The target is a ProQ/FinO domain-containing protein from Enterobacterales.

Target sequence: MANSCHVIAPEQTSVKVTKVSLHQSFSRVCKQWPELWPEWKRRRFRPVIHGIADKMHKHVKANPGELLTHADIARVMRFVTGQLSYLEQITEGADRYDLDGRPAGKATAKEEAYSRQRIAEINERIARKQDKGGGQGSGQNS

Starting nanobody sequence: QVQLVESGGGLVQAGGSLRLSCAASGSTFGIDLMGWYRQAPGKQRELVAAIFDDGTINYADSVKGRFTLSRDNAKNTVYLQMNSLKPEDTAVYYCNVYVGGEYWGQGTQVTVSS

Backbone model:
């Protein structure tokens, strides 16, 4: 009757998926590429080259034993590229930086126009909230 | 959908204090980040302070030692205690929350007179 006490949950050794904090994801990415966003703790993110996420994903694919994951990269990239402070830097001729923190591309006029459109969408959402939060009896219902 | 309610702004003398609050309501499960930005006339919007879901807090250099960010998780509310206020702190302060997307408050005016 050896090991009868070990049959409590023989197929229950599933990987426990715990939600990684946004800060942890940033710590992992910026530890791997410390020159990419040296001021990330101040939420200052300089523009990056196109295809930078693909380069990050290639690193993770090549290093499966490391703590950094594809989900960390996706979360960090979505957060950074959606920030007003990031979008405001995307002007024609602005430098885009690589993983080593070197200028490796320039923003185009088309990219600036797209960035301005996204900025306008964010500011419109802010303006709608100001109408609801700031005006008793004069709020917009739309 | 997430609604943000800001309060606590106003006019204060230099050297004085104010306390801002921002309460998040609606679909607030799993908030990753709460904090404050500010925008002074003629300047770009800048981060003031933010608190992550793991309790880590980041401050702008210009406010370190004078401002304190704190959070009440039960109420999904963040507080910014602003001490030793300077005229340079005059700005509209915006609550910023990240929960599956980015949400902004309406803004509250802080004016510091000399």
């Amino acid at each position: 009757m050896a090991n009868s006490c070990h049959v409590i949950a023989p197929e229950q050794t599933s990987v426990k998926v715990t939600k990684v904090s946004l800060h942890q994801s940033f710590s992992r990415v910026c530890k791997q590429w410390p020159e990419l966003w040296p001021e990330w703790k101040r939420r200052r993110f300089r523009p990056v080259i196109h295809g930078i996420a693909d380069k990050m994903h290639k690193h993770v694919k090549a290093n499966p034993g490391e703590l950094l994951t594809h989900a960390d990269i996706a979360r960090v990239m979505r957060f950074v590229t959606g920030q007003l402070s990031y979008l405001e830097q995307i002007t024609e001729g602005a430098d885009r930086y690589d993983l080593d923190g070197r200028p490796a591309g320039k923003a185009t006029a088309k990219e600036e126009a797209y960035s301005r459109q996204r900025i306008a969408e964010i500011n419109e959402r802010i303006a709608r909230k100001q109408d609801k939060g700031g005006g008793q009896g004069s709020g917009q219902n739309s | 959908q997430v609604q943000l309610v800001e309060s606590g702004g106003g006019l204060v003398q230099a050297g004085g204090s104010l306390r801002l609050s921002c309460a998040a309501s609606g679909s607030t499960f799993g908030i990753d980040l709460m904090g404050w930005y500010r925008q002074a006339p003629g300047k770009q919007r800048e981060l003031v302070a933010a608190i992550f879901d793991d309790g880590t807090i980041n401050y702008a250099d210009s406010v370190k030692g004078r401002f304190t960010l704190s959070r009440d998780n039960a109420k999904n509310t963040v507080y910014l205690q602003m001490n030793s206020l300077k005229p340079e702190d005059t700005a509209v302060y915006y609550c910023n929350v990240y929960v599956g997307g980015e949400y902004w408050g309406q803004g509250t005016q802080v004016t510091v007179s000399s």

Every structure and binding outcome here is computed, and none has been measured.

## Variant 1: D53N/Y103S

The D53N/Y103S mutant looks like a step backward in predicted binding. In the starting binder, D53 in CDR2 rests against target S21, while Y103 in CDR3 grazes target R125. The substitutions remove a negative charge and an aromatic ring, and the variant cannot be placed reliably on the target. Either could be responsible, and the starting sequence remains the working design.

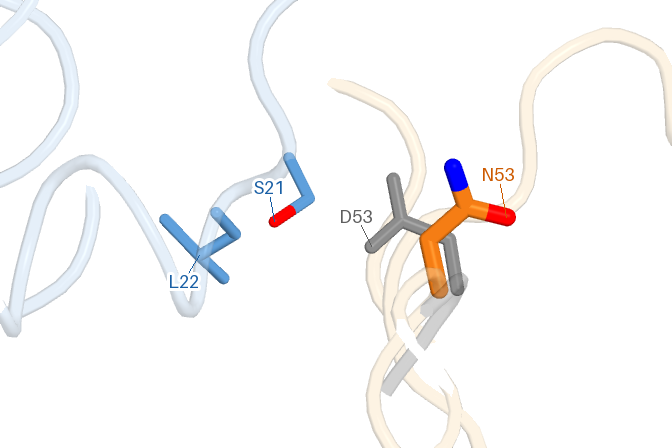
D53N overlaid on the earlier pose near target S21 and L22, with the old side chain gray, the new one orange and target residues blue. The close-ups each come from a single predicted structure, whose polar contacts are dashed; the text follows the consensus of the predictions, so the two can differ.

## Variant 2: F52V

If the binder takes on F52V, its engagement is predicted to be impaired. F52 in CDR2 lies against target L22 and H23, both in a helix. Valine is hydrophobic but probably too short to cover them. No dependable pose emerges, and F52 stays.

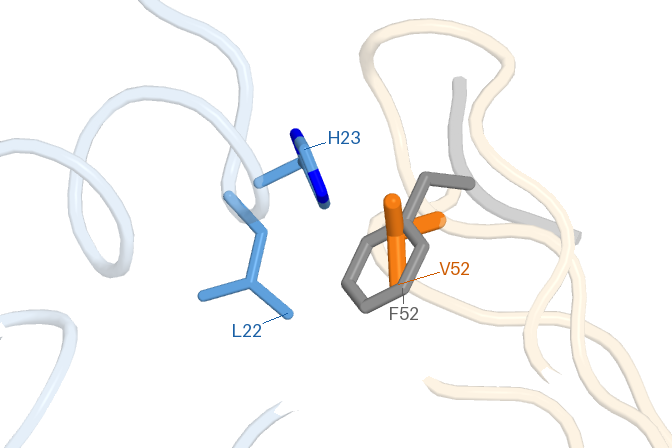
F52V overlaid on the earlier pose beside target L22 and H23.

## Variant 3: D53H/Y98I

Due to D53H/Y98I, the modelled interaction is undermined. Histidine replaces the binder's small acid beside target S21, and isoleucine replaces the CDR3 ring that meets target F79. Losing aromatic packing may matter, but the pose is uncertain and the two effects cannot be separated. Neither substitution is kept.

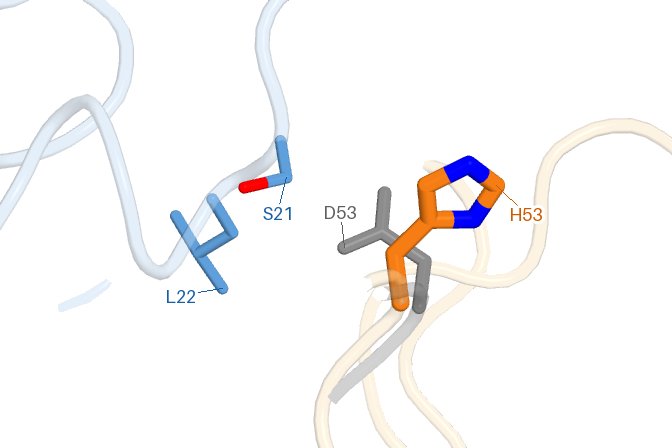
D53H overlaid on the earlier pose near target S21 and L22.

## Variant 4: L33I/D54E

Honestly, the L33I/D54E mutant looks like an improvement in predicted binding. In CDR1, L33 touches target R43 and F79, whereas I33 touches L22 and F79, a more uniformly hydrophobic setting. In CDR2, the longer E54 keeps the contact with target S21 and also reaches H23, forming a hydrogen bond.

The pose shifts, and binder Y98 gains contact with target L22. Either substitution could supply the benefit, and both enter the working design.

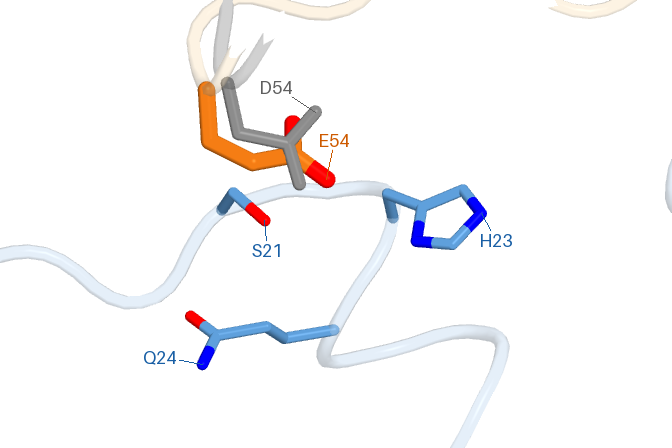
D54E with target S21, H23 and Q24.

## Variant 5: T56I

If the binder takes on T56I, its engagement is expected to be severely impaired. T56 in CDR2 sits against target H23. Isoleucine removes the hydroxyl and adds bulk, which may suit this polar neighbor poorly. The variant has no convincing pose and is dropped.

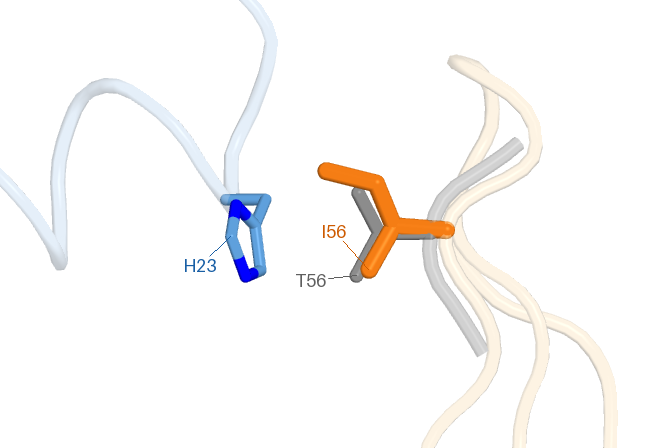
T56I overlaid on the earlier pose beside target H23.

## Variant 6: D32I/Y98I

Due to D32I/Y98I, the predicted interaction is badly undermined. In the working design, D32 in CDR1 forms a salt bridge with target K19 and touches L22, while binder Y98 covers target L22 and F79. Two isoleucines supply neither the charge nor the ring, which may explain why no reliable pose remains. Both are discarded.

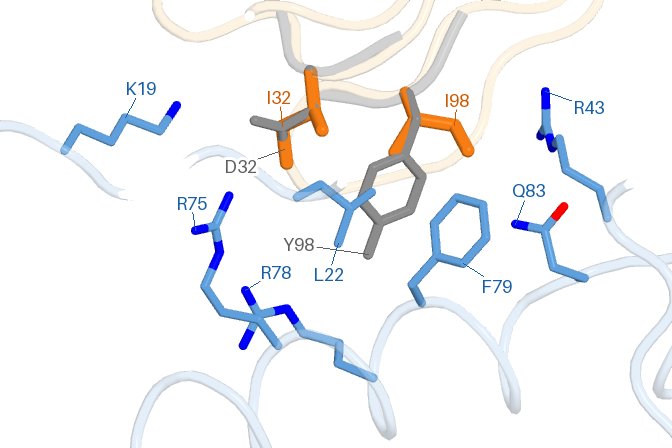
D32I/Y98I overlaid on the earlier pose among target residues including K19, L22 and F79.

## Variant 7: E102W

The E102W mutant looks like a large step backward in modelled binding. E102 in CDR3 forms a salt bridge with target R43 and a hydrogen bond to the backbone of target L84. Tryptophan is neutral and much larger, so it probably cannot fill either role. Its placement is unresolved, and E102 stays.

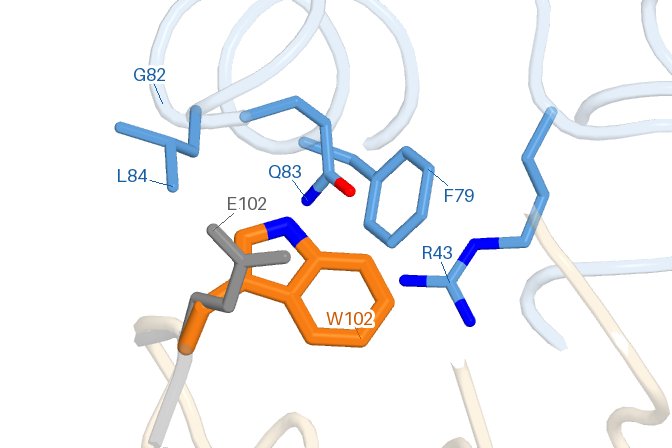
E102W overlaid on the earlier pose near target R43, Q83 and L84.

## Variant 8: Y98F

If the binder takes on Y98F, its engagement is predicted to be enhanced. Binder Y98 contacts target L22 and F79, while F98, in a shifted pose, contacts F79 and Q83. Removing the hydroxyl may let the ring settle more comfortably beside target F79.

Elsewhere, binder D32 loses its salt bridge to target K19, and binder I33 and L47 lose contact with target L22 and R43, respectively. The contacts alone therefore do not fully explain the gain. Y98F joins the working design.

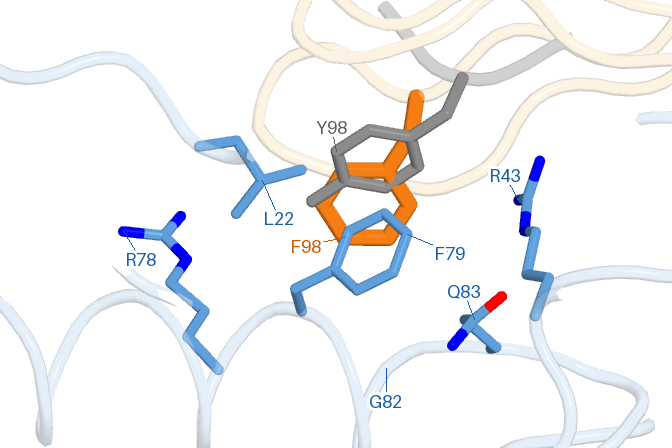
Y98F among target residues including L22, F79, G82 and Q83.

## Variant 9: T56R

Due to T56R, the computed interaction is greatly weakened. Binder T56 still leans on target H23, and a long, positive arginine there leaves the pose uncertain. Since isoleucine also fares poorly, size may be the shared problem. T56 is retained.

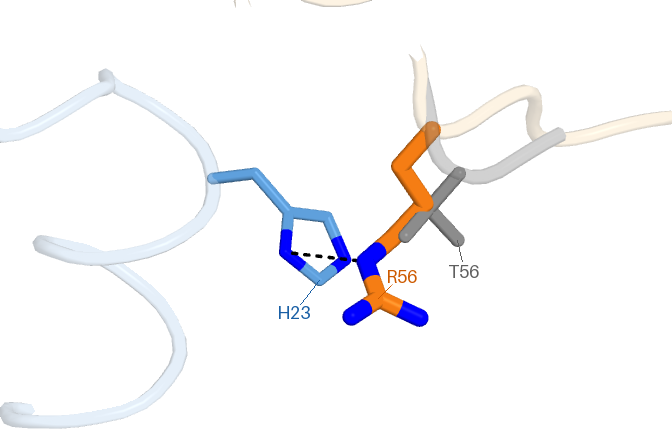
T56R beside target H23.

## Variant 10: E54G

Honestly, the E54G mutant looks like a major setback for predicted binding. In the current pose, binder E54 touches target S21. Glycine removes that side chain and may loosen CDR2, which could explain the lack of a settled pose. The substitution is not kept.

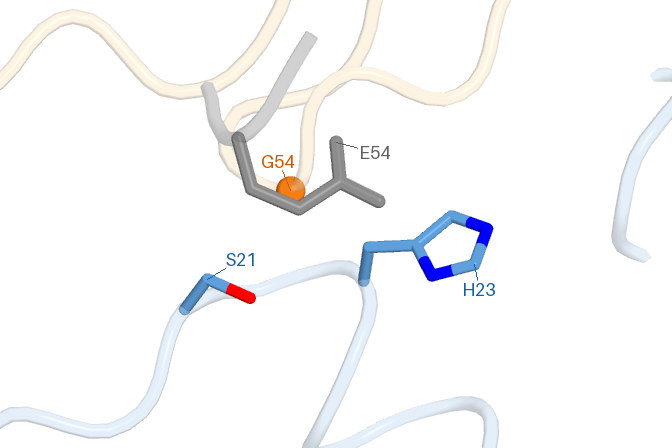
E54G overlaid on the earlier pose near target S21 and H23.

## Variant 11: F52L

If the binder takes on F52L, its engagement is expected to fall sharply. Binder F52 spans target L22 and H23, and leucine, like valine, yields no trustworthy pose. This patch seems to need a broad, flat ring as well as hydrophobicity, and F52 stays.

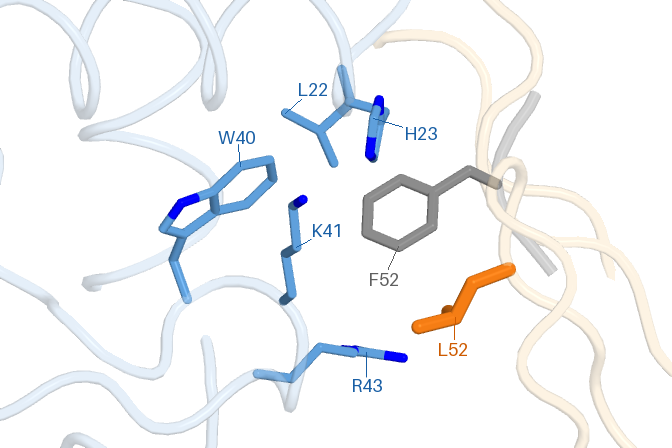
F52L among target residues including L22, H23 and W40.

## Variant 12: F52L/N58Y

Due to F52L/N58Y, the modelled interaction is severely undermined. Besides removing the ring against target L22 and H23, this variant replaces N58 in CDR2, which hydrogen-bonds to the backbone of target K41. No clear pose results, and the pair is dropped. F52L is already very damaging alone, so little can be concluded about N58Y.

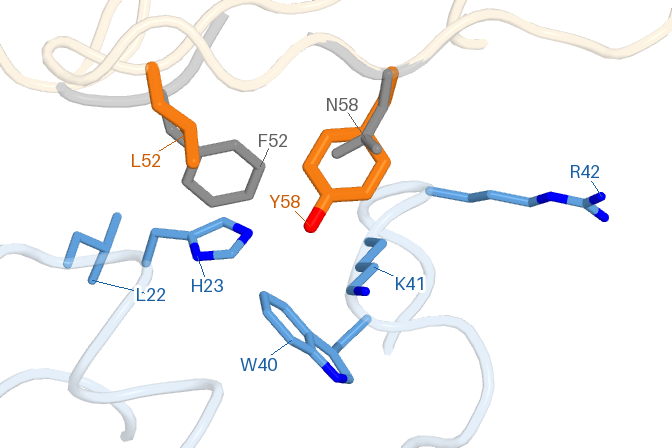
F52L/N58Y overlaid on the earlier pose near target L22, H23 and K41.

## Variant 13: D32I/G100W

The D32I/G100W mutant looks like a long step backward in predicted affinity. Binder D32 now forms a salt bridge with target R75 and touches L22, while G100 in CDR3 only brushes target R78. Isoleucine removes the charge, and tryptophan may crowd or stiffen the loop. The pose is uncertain, and neither substitution can be singled out. Both are set aside.

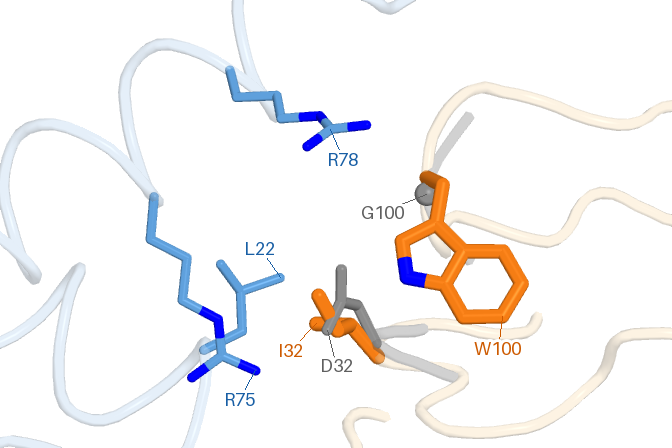
D32I/G100W overlaid on the earlier pose near target L22, R75 and R78.

## Variant 14: E54D

If the binder takes on E54D, its engagement is predicted to improve. Binder E54 simply touches target S21, whereas D54 also hydrogen-bonds to it. The shorter acid seems to position its carboxylate better for the serine.

The working design thus regains its original D54. This suggests that L33I was the useful part of variant 4, although Y98F has since changed the setting.

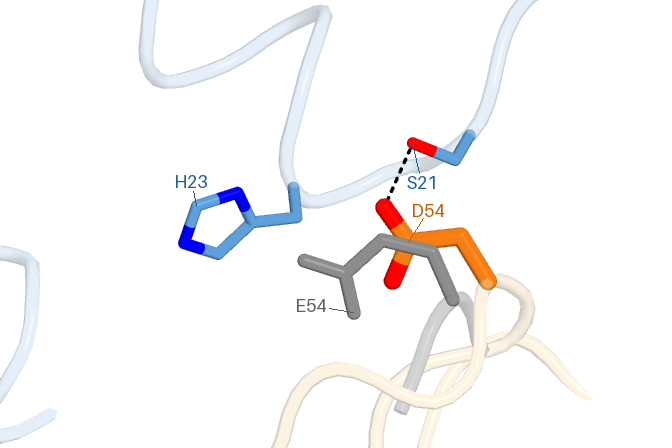
E54D with target S21 and H23.

## Variant 15: Y103N

Due to Y103N, the predicted interaction is strongly undermined. Binder Y103 now lies against target R125, but N103 makes no lasting contact. The pose shifts, and binder F98 loses contact with target G82. The tyrosine ring probably offers the arginine a broad surface that helps steady CDR3. Y103 is kept.

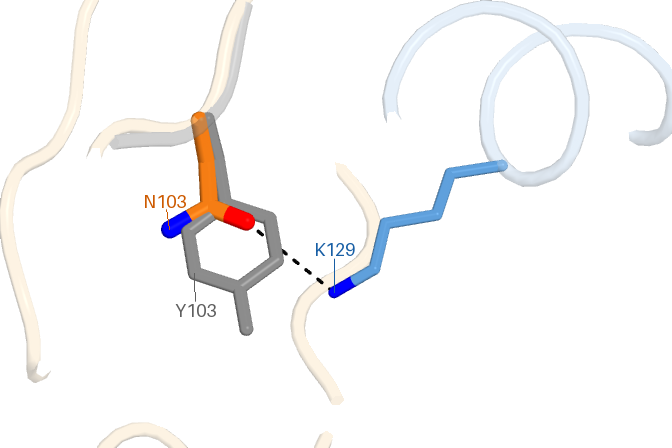
Y103N near target K129, with the old binder overlaid on the new pose.

## The resulting design

The best design overall carries L33I/Y98F. It is predicted to bind far better than the starting nanobody, with moderate confidence in the modelled interface.

Final sequence: QVQLVESGGGLVQAGGSLRLSCAASGSTFGIDIMGWYRQAPGKQRELVAAIFDDGTINYADSVKGRFTLSRDNAKNTVYLQMNSLKPEDTAVYYCNVFVGGEYWGQGTQVTVSS

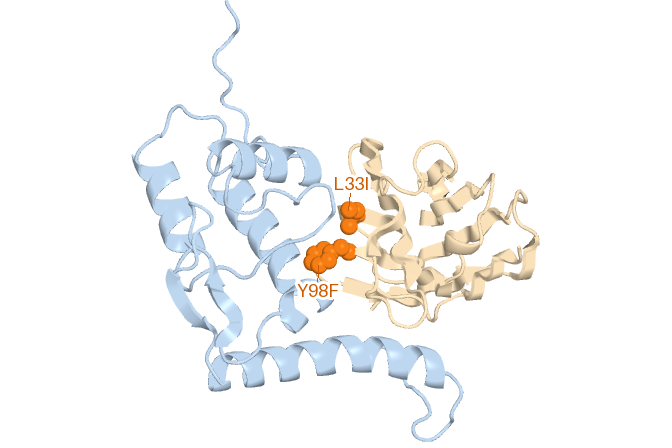
The final complex, with the target pale blue, the binder pale orange and the L33I/Y98F side chains as orange spheres.

## What this target wants

The predictions favor a hydrophobic center, with binder I33 and F98 against target F79 and the ring of binder F52 across target L22 and H23. Further aromatic contacts come from binder Y103 on target R125 and from framework W104, which is never varied, on target L84 and I126.

Around this center, they favor acids facing the target's arginines: binder D32 and D53 pair with target R75, binder D61 with target R42, and binder E102 with target R43. Binder Y37 and N96 also hydrogen-bond to that last arginine. Short polar side chains suit binder positions 54 and 56, with aspartate beside target S21 and threonine beside target H23.

The predictions disfavor aliphatic replacements for binder F52, glycine at 54, bulkier residues at 56, tryptophan at 102 and asparagine at 103. Removing the acids at binder 32 or 53, or the ring at 98, also looks risky, though that evidence comes only from paired substitutions.